# A helical minibinder on the basic surface of RecX

The starting design is an 87-residue helical minibinder that lies against an arginine-rich face of the regulatory protein RecX. All structures and binding outcomes here come from computation, not measurement.

RecX sequence: MVIPLANLSFMAFGRQRVSRTPLDRDQLMEYALKSLGARMQSVRDLRRKLIDRAEPGPSGAEAVDWVLAKLQELRYLSDDRFAADFTRLRQENRSFGRRRVQQDLQAKGIASEVIQTTLDEAYEGVDEQALVRQHLERRRIPPPTDEKSTARVLRRLTAAGFSSKAIFAVLRSLKSGEQALDRAEADASDDLA

Starting binder sequence: NMKKEKIKEKLEKMVESLKEDYQDMIEEGEKMTVEEKQEEAEDELEYAFSQAAKELGAQELLQDDEMKEVFQELLEELKEHIKEKSQ

Predicted structure:
Amino acid sequence: MVIPLANLSFMAFGRQRVSRTPLDRDQLMEYALKSLGARMQSVRDLRRKLIDRAEPGPSGAEAVDWVLAKLQELRYLSDDRFAADFTRLRQENRSFGRRRVQQDLQAKGIASEVIQTTLDEAYEGVDEQALVRQHLERRRIPPPTDEKSTARVLRRLTAAGFSSKAIFAVLRSLKSGEQALDRAEADASDDLA
Amino acid sequence: NMKKEKIKEKLEKMVESLKEDYQDMIEEGEKMTVEEKQEEAEDELEYAFSQAAKELGAQELLQDDEMKEVFQELLEELKEHIKEKSQ
Repeated sequence: MVIPLANLSFMAFGRQRVSRTPLDRDQLMEYALKSLGARMQSVRDLRRKLIDRAEPGPSGAEAVDWVLAKLQELRYLSDDRFAADFTRLRQENRSFGRRRVQQDLQAKGIASEVIQTTLDEAYEGVDEQALVRQHLERRRIPPPTDEKSTARVLRRLTAAGFSSKAIFAVLRSLKSGEQALDRAEADASDDLA
Repeated sequence: NMKKEKIKEKLEKMVESLKEDYQDMIEEGEKMTVEEKQEEAEDELEYAFSQAAKELGAQELLQDDEMKEVFQELLEELKEHIKEKSQ
């Protein structure tokens, strides 16, 4: 790629993308409290927001760390509480299975130990086949009747976090096309062999 | 960046596949609302993003600002397609 001479001059002088005055520690605290009042957040997501507004470098990082520690001490910020609330909302509003909520919490930067504890409690004693049935009913997903619709429903239920075992058990109980289900189940097993 | 390009390509292919699937569902008389279809499609594209990043050993890219913008642009394209075909 050839860079025009004018662009080289512009790049050589450098220019900050956003011309905002960095926030000091007290301003960062006020900003963080406002942000938490608007929505729940993980520690990592809030840290990212605060770093963006803080003085670049060690002094800004130290101010951010102080704010986060204080918010955790005051119990305004807790990954344990975030994970529990997040999991409940995903179960209630999206009818997600355990594997999907685990993936979503990982994407939010929640530590594996917190995720495991949260999900063990949230999914303890839960009948996965009942969750699959509930998901199908709430989403108005009709029983598949051919290979194309079977592959689609399997993809949708897998993305929702259900195991292949539970998915196939439920779909068979709905009098779905048996040959399409047999082929899909054999194909899924090949990934494990 | 090669890993970003590969993830984008996988997402673009998934968007095209989802467009076709939802168009077929609409033509077959699926009774989901537009909003329900859009929520389902979003769930599937989020899963595809996570899986593509995992397969490439690049899960940190799920938090990359550029990749998030790519995801949102593709998601909006998909949502508009579903809305247009449902009308």

The binder's first helix sits beside RecX Lys148, Arg152 and Arg155, and the following loop reaches RecX Arg140. Helix 2 runs past RecX Arg139, Arg156, Arg94, Arg100 and Gln103, while helix 3 meets RecX Arg44 and Arg48. Each step makes replacements in the parent, the best binder so far.

## Helix 2 and its neighbors

Step 1, Ser50Met, ranks higher than the start. Serine on helix 2 hydrogen-bonds to RecX Gln103. Methionine gives up that bond but lies against both Gln103 and Arg100 of the target, and binder Gln51 takes over the bonding. The longer side chain probably adds packing at little polar cost. This variant becomes the parent.

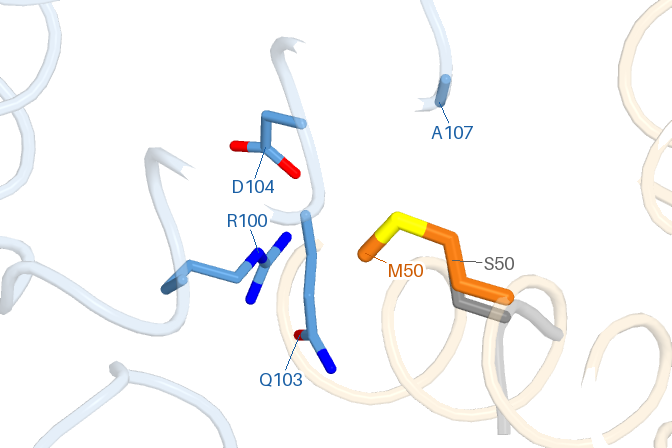
Ser50Met, with the old side chain in gray, the new one in orange, and RecX Arg100, Gln103, Asp104 and Ala107 in blue. These views use one predicted model apiece and draw its polar contacts as dashes; a bond that most other predictions lack is treated as absent in the text.

In step 2, Glu20Gln/Glu28Trp/Glu40Asp/Asp64Trp is computed to be unfavorable. On helix 1, Glu20 and Glu28 surrender their salt bridges to RecX Lys148 and Arg152. Trp28 settles on a patch that includes RecX Ile141, Pro142 and Val153, while Trp64 finds no lasting partner. The added packing may not repay the lost charge pairing, and the parent stays.

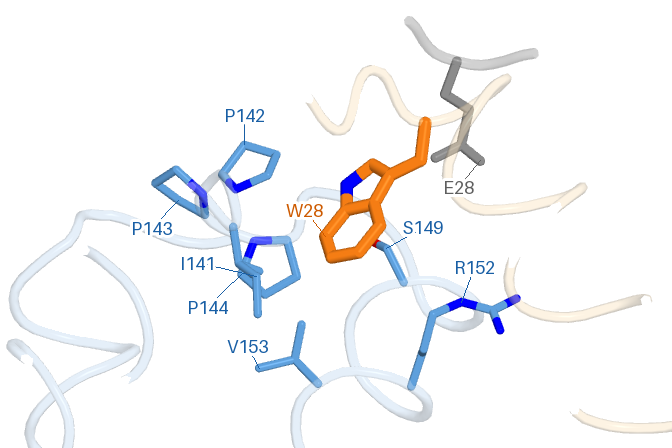
Glu28Trp beside RecX Ile141, Pro142, Pro144, Arg152 and Val153.

With Asp43Ala in step 3, the modelled interaction gets much weaker. Alanine keeps the contact with RecX Phe96 and the backbone hydrogen bond to RecX Arg100, but cannot pair with the target's Arg94 and Arg139. Binder Glu39 also switches from the first of these arginines to the second. As a lone replacement, this is good evidence that the carboxylate at 43 anchors helix 2.

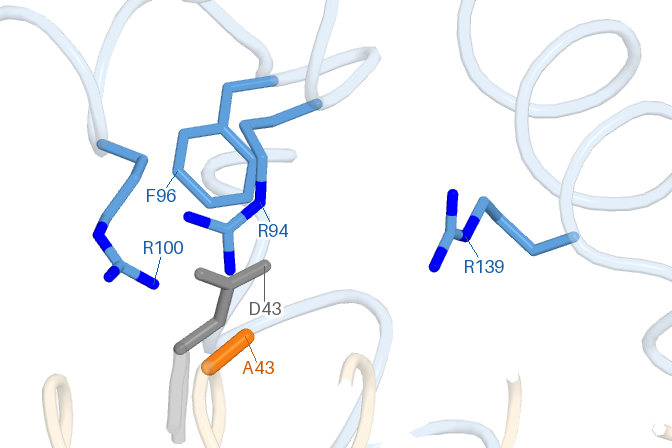
Asp43Ala among RecX Arg94, Phe96, Arg100 and Arg139.

Step 4, Met14Glu/Ser17Ile/Glu46Gln/Met50Arg, ranks far lower. Neutral Gln46 loses the salt bridge to RecX Arg100. Arg50 pairs with RecX Asp104 but abandons methionine's packing, and the binder shifts on the target. Positions 14 and 17 make little or no contact. A new salt bridge can thus accompany an overall loss, though no single replacement can be blamed.

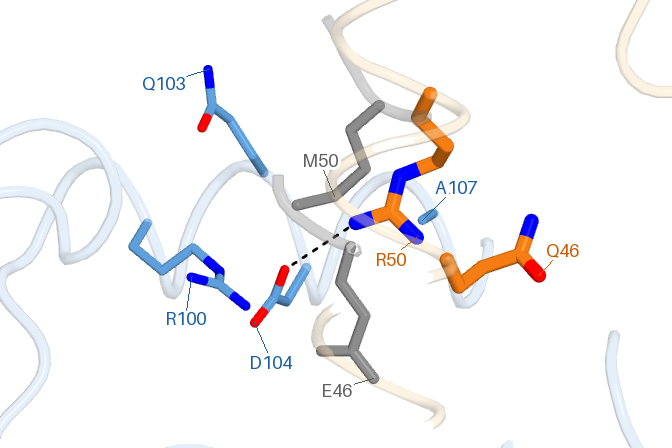
Met50Arg and Glu46Gln with RecX Arg100, Gln103, Asp104 and Ala107.

Glu20Asp/Met32Ile/Glu36Arg/Glu40Ala, in step 5, is computed to be strongly unfavorable. Arg36 puts a positive charge beside RecX Arg140, where glutamate supplied a negative one. Ala40 loses the salt bridge to RecX Arg139, and the shorter Asp20 no longer holds RecX Lys148. Although Ile32 gains packing, a poorer charge match is the likely cause.

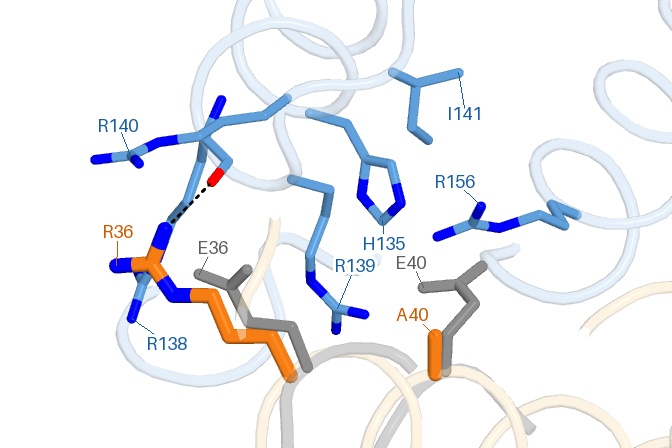
Glu40Ala and Glu36Arg near RecX Arg138, Arg139, Arg140 and Arg156.

Step 6 makes Asp43Thr/Glu44Asp/Glu46Gln/Gln51Phe, which ranks far lower. The variant cannot be placed reliably on RecX, so its contacts are unknown. In the parent, Asp43 and Glu46 engage RecX Arg94, Arg139 and Arg100, and neutralizing them plausibly removes much of what positions helix 2.

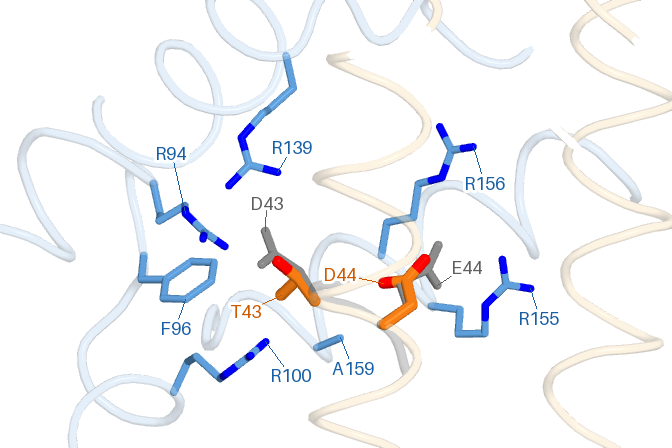
Asp43Thr and Glu44Asp, overlaid on the parent's pose, near RecX Arg94, Arg139, Arg155 and Arg156.

## The connecting loop and nearby acids

Step 7, Met32Glu/Glu36Gln, leaves the modelled interaction about the same. Gln36 lets go of RecX Arg140, while Glu32, replacing a loop methionine that only grazed the target, forms a salt bridge with RecX Arg156. The gain may offset the loss. The parent is kept, as it is whenever a variant ties.

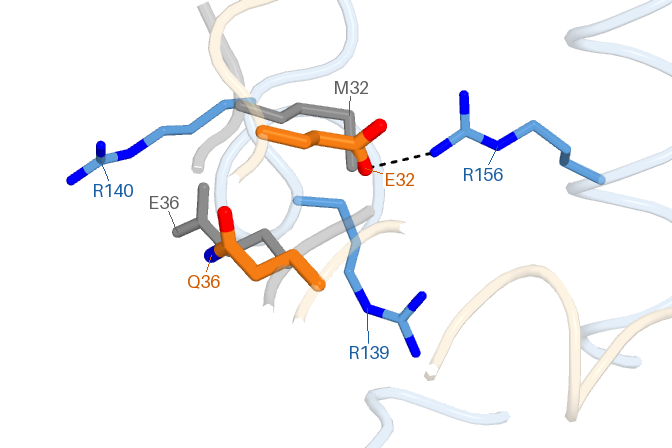
Met32Glu and Glu36Gln with RecX Arg139, Arg140 and Arg156.

In step 8, Glu40Asp/Leu62Glu ranks level with the parent. Despite being shorter, Asp40 pairs with RecX Arg139 and Arg156, and position 62 on helix 3 only brushes RecX Ala107 either way. Binder Tyr47 and Gln51 lose contact with RecX Gln103. Position 40 appears to accept either acid.

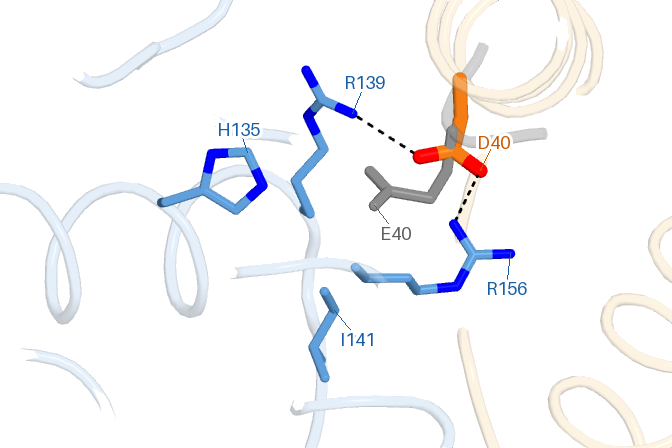
Glu40Asp beside RecX His135, Arg139, Ile141 and Arg156.

## Helix 1 and the adjoining face of helix 2

Asp24Tyr, in step 9, is computed to be unfavorable. The aspartate's salt bridge with RecX Lys148 gives way to a ring resting on RecX Arg152, and binder Glu28 loses its own bridge to that arginine. As in step 2, aromatic packing seems a poor exchange for charge pairing along this helix.

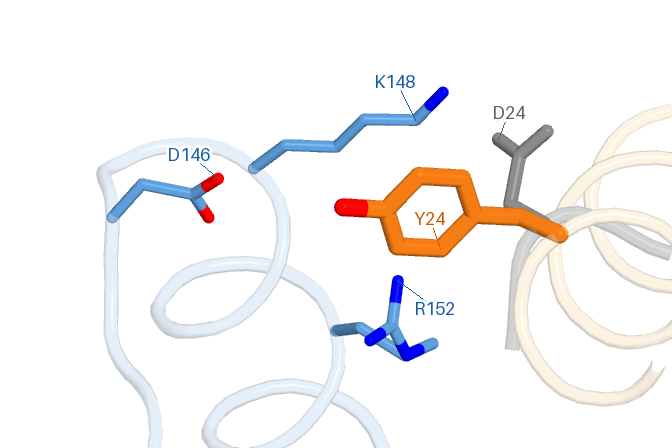
Asp24Tyr near RecX Asp146, Lys148 and Arg152.

Step 10, Tyr22Phe, leaves the ranking essentially unchanged. Tyrosine here has no persistent contact with the target, and phenylalanine only skims RecX Arg156. The hydroxyl that distinguishes them apparently contributes little to the interface.

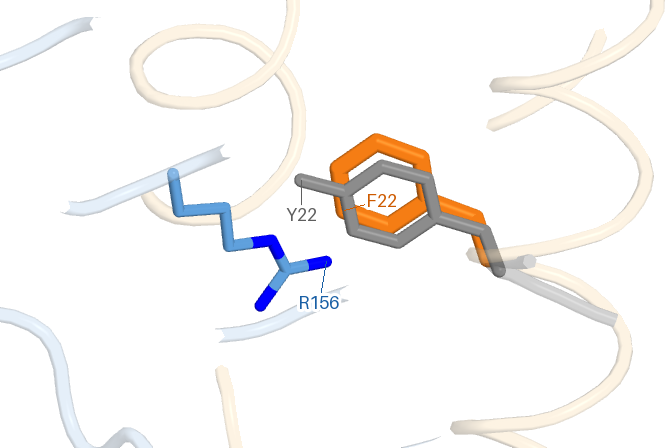
Tyr22Phe beside RecX Arg156.

With Ser17Ile/Glu42Gln in step 11, the modelled interaction gets stronger. Ile17 lightly touches RecX Arg155, where serine had no regular partner, and position 42 makes no lasting target contact before or after. These contacts do not explain the gain, and neither replacement is tested alone. Both pass into the new parent.

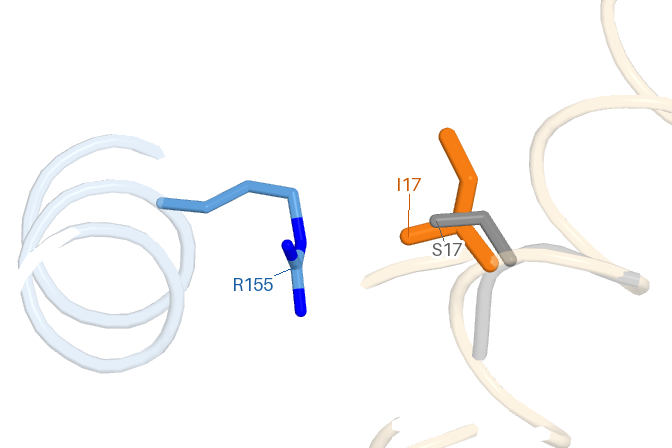
Ser17Ile beside RecX Arg155.

Step 12, Met25Trp/Glu28Thr/Glu40Tyr/Asp43Gln, ranks far lower, and no dependable binding arrangement emerges. The replaced acids pair with RecX Arg152, Arg156, Arg139 and Arg94 in the parent. Losing them while adding bulky rings probably spoils both charge and fit, consistent with the sensitivity of Asp43 in step 3.

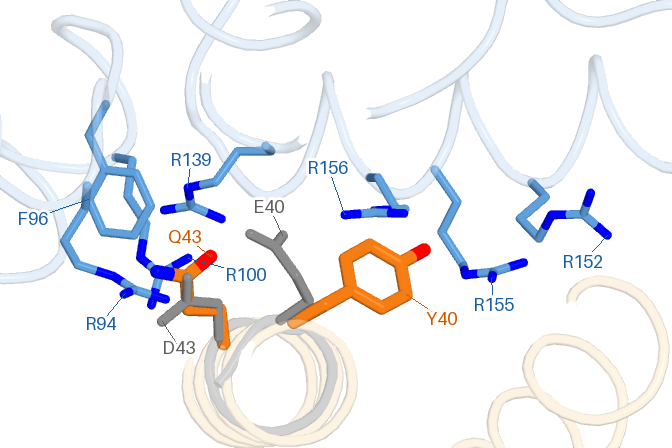
Asp43Gln and Glu40Tyr, overlaid on the parent's pose, near RecX Arg94, Phe96, Arg139 and Arg156.

In step 13, Leu18Gly is computed to be roughly neutral. Leucine's faint contact with RecX Arg155 disappears, and binder Ile17 takes over from Met14 in leaning on that arginine. Glycine generally destabilizes helices, but no penalty shows in this comparison. The parent retains leucine.

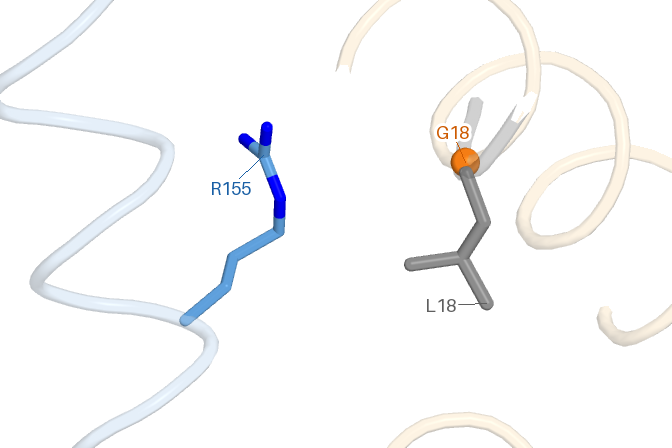
Leu18Gly next to RecX Arg155.

Step 14 introduces Asp21Pro/Asp24Pro, and the modelled interaction gets much weaker. The prediction yields no trustworthy placement. The parent's aspartates pair with RecX Arg155 and Lys148, whereas proline has neither a charge nor the backbone amide hydrogen that a helix needs. Lost pairing and a distorted helix 1 could both contribute.

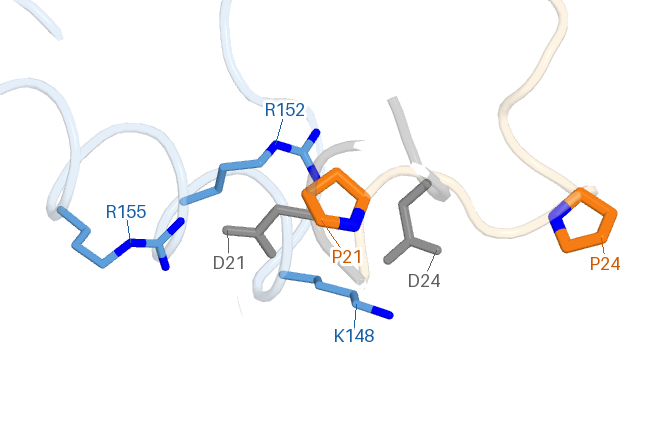
Asp21Pro and Asp24Pro, overlaid on the parent's pose, with RecX Lys148, Arg152 and Arg155.

## Across the interface, from helix 1 to helix 3

Glu28Asp/Glu40Asp/Met50Ser/Gln63Tyr ranks lower in step 15. Asp28 no longer reaches RecX Arg152, and Ser50 gives up packing against RecX Arg100 and Asp104. On helix 3, Tyr63 rests against RecX Arg44 and Ala107 but lacks the hydrogen bonds seen with glutamine. Asp40 preserves its predecessor's contacts, so the other replacements are likelier causes.

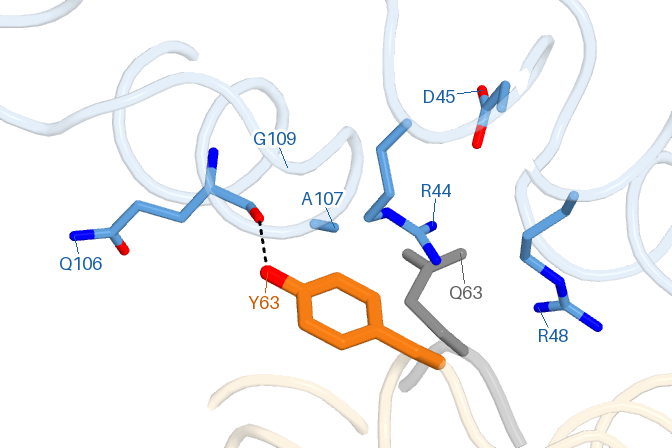
Gln63Tyr among RecX Arg44, Arg48 and Ala107.

Step 16, Met14Tyr/Leu18Val/Met25Ser/Glu40Pro, is computed to be highly unfavorable. Contacts at 14 and 18 hardly change, but Ser25 loses most of methionine's contact with RecX Arg152. Pro40 forfeits the salt bridges to RecX Arg139 and Arg156 and may strain helix 2. Binder Glu39 and Glu44 pick up those arginines, evidently without making up the loss.

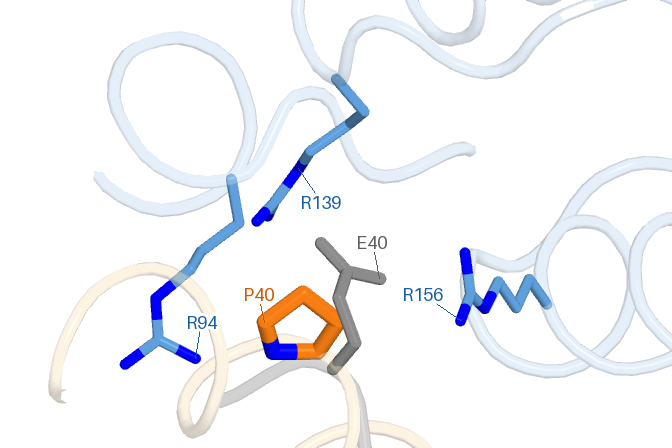
Glu40Pro with RecX Arg94, Arg139 and Arg156.

In step 17, Lys31Glu/Glu44Leu/Met50Leu/Gln63Glu ranks higher. Reversing the charge at loop position 31 turns a glancing contact with RecX Arg140 into a salt bridge, with packing and a backbone hydrogen bond. Glu63 pairs with RecX Arg44 and Arg48. Leu44 drops the bridge to RecX Arg155 but lies against the target's Arg156 and Ala159, and Leu50 makes lighter contact than methionine. Better charge matching at 31 and 63 is a plausible reason, although neither is isolated. All four replacements are carried forward.

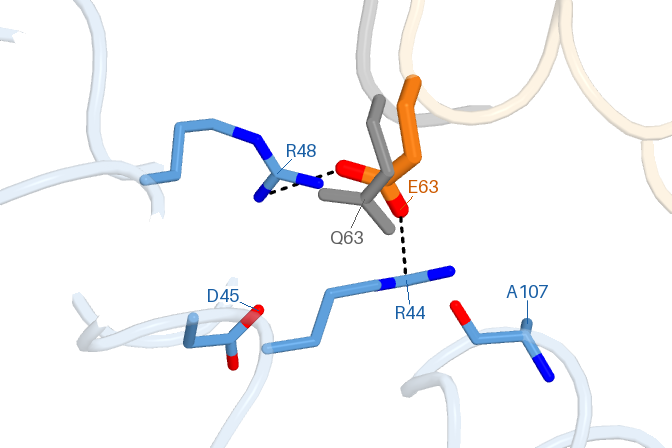
Gln63Glu among RecX Arg44, Asp45, Arg48 and Ala107.

With Met25Gln/Glu31Asp/Tyr47His/Leu50Phe in step 18, the modelled interaction holds about steady. Asp31 keeps the contacts with RecX Arg140. His47 trades some of tyrosine's packing for a hydrogen bond to RecX Gln103, and Phe50 lies against RecX Gln103 and Gln106. These gains may balance looser packing at 25 and the lost bridges from binder Glu40 and Asp43 to RecX Arg139. The parent stays.

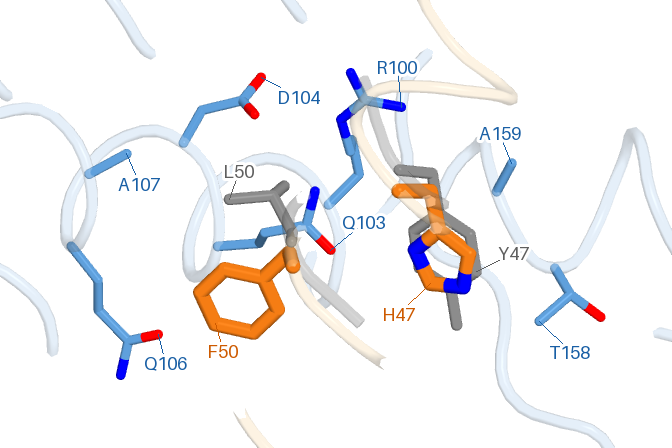
Tyr47His and Leu50Phe near RecX Arg100, Gln103, Gln106, Thr158 and Ala159.

## The whole interface

The best design overall comes from step 17. It differs from the start by Ser17Ile/Lys31Glu/Glu42Gln/Glu44Leu/Ser50Leu/Gln63Glu, ranks far higher, and has a confidently predicted interface.

Final binder sequence: NMKKEKIKEKLEKMVEILKEDYQDMIEEGEEMTVEEKQEEAQDLLEYAFLQAAKELGAQELLEDDEMKEVFQELLEELKEHIKEKSQ

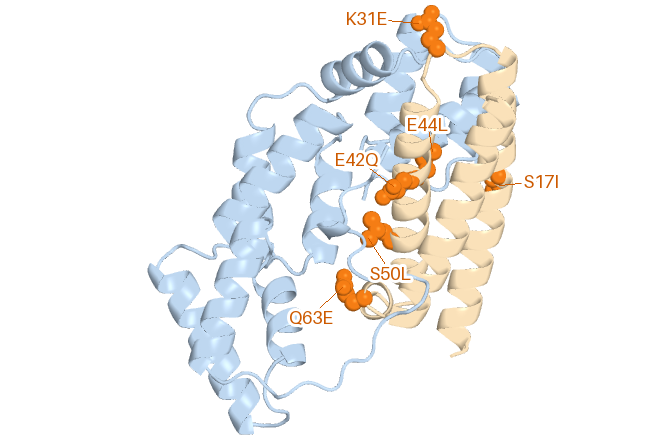
The final complex, with RecX in pale blue, the binder in pale orange, and side chains that differ from the start as orange spheres.

The predictions favor an acidic binder whose carboxylates meet the target's basic side chains. The clearest case is Asp43, paired with RecX Arg94 and Arg139. Beside it, position 40 takes either acid, and Glu46 pairs with RecX Arg100. Helix 1 does better with Asp24 than with an aromatic, and Glu20, Asp21 and Glu28 extend its pairing along RecX Lys148, Arg155 and Arg152. At 20 and 28, glutamate keeps contacts that aspartate loses. The top design also sets Glu31 against RecX Arg140 and Glu63 against RecX Arg44 and Arg48. Except at 24 and 43, the evidence for these acids comes from combined replacements.

Among the charges, the predictions favor uncharged side chains that can lie along the target's arginines and nearby surface, as Met25, Leu44 and Tyr47 do. Position 50 prefers methionine to serine and accommodates leucine or phenylalanine alongside other changes. The lower-ranked variants suggest what to avoid: neutralizing the central acids, placing a positive charge beside RecX Arg140, exchanging helix 1 salt bridges for aromatic bulk, and putting proline into the contacting helices.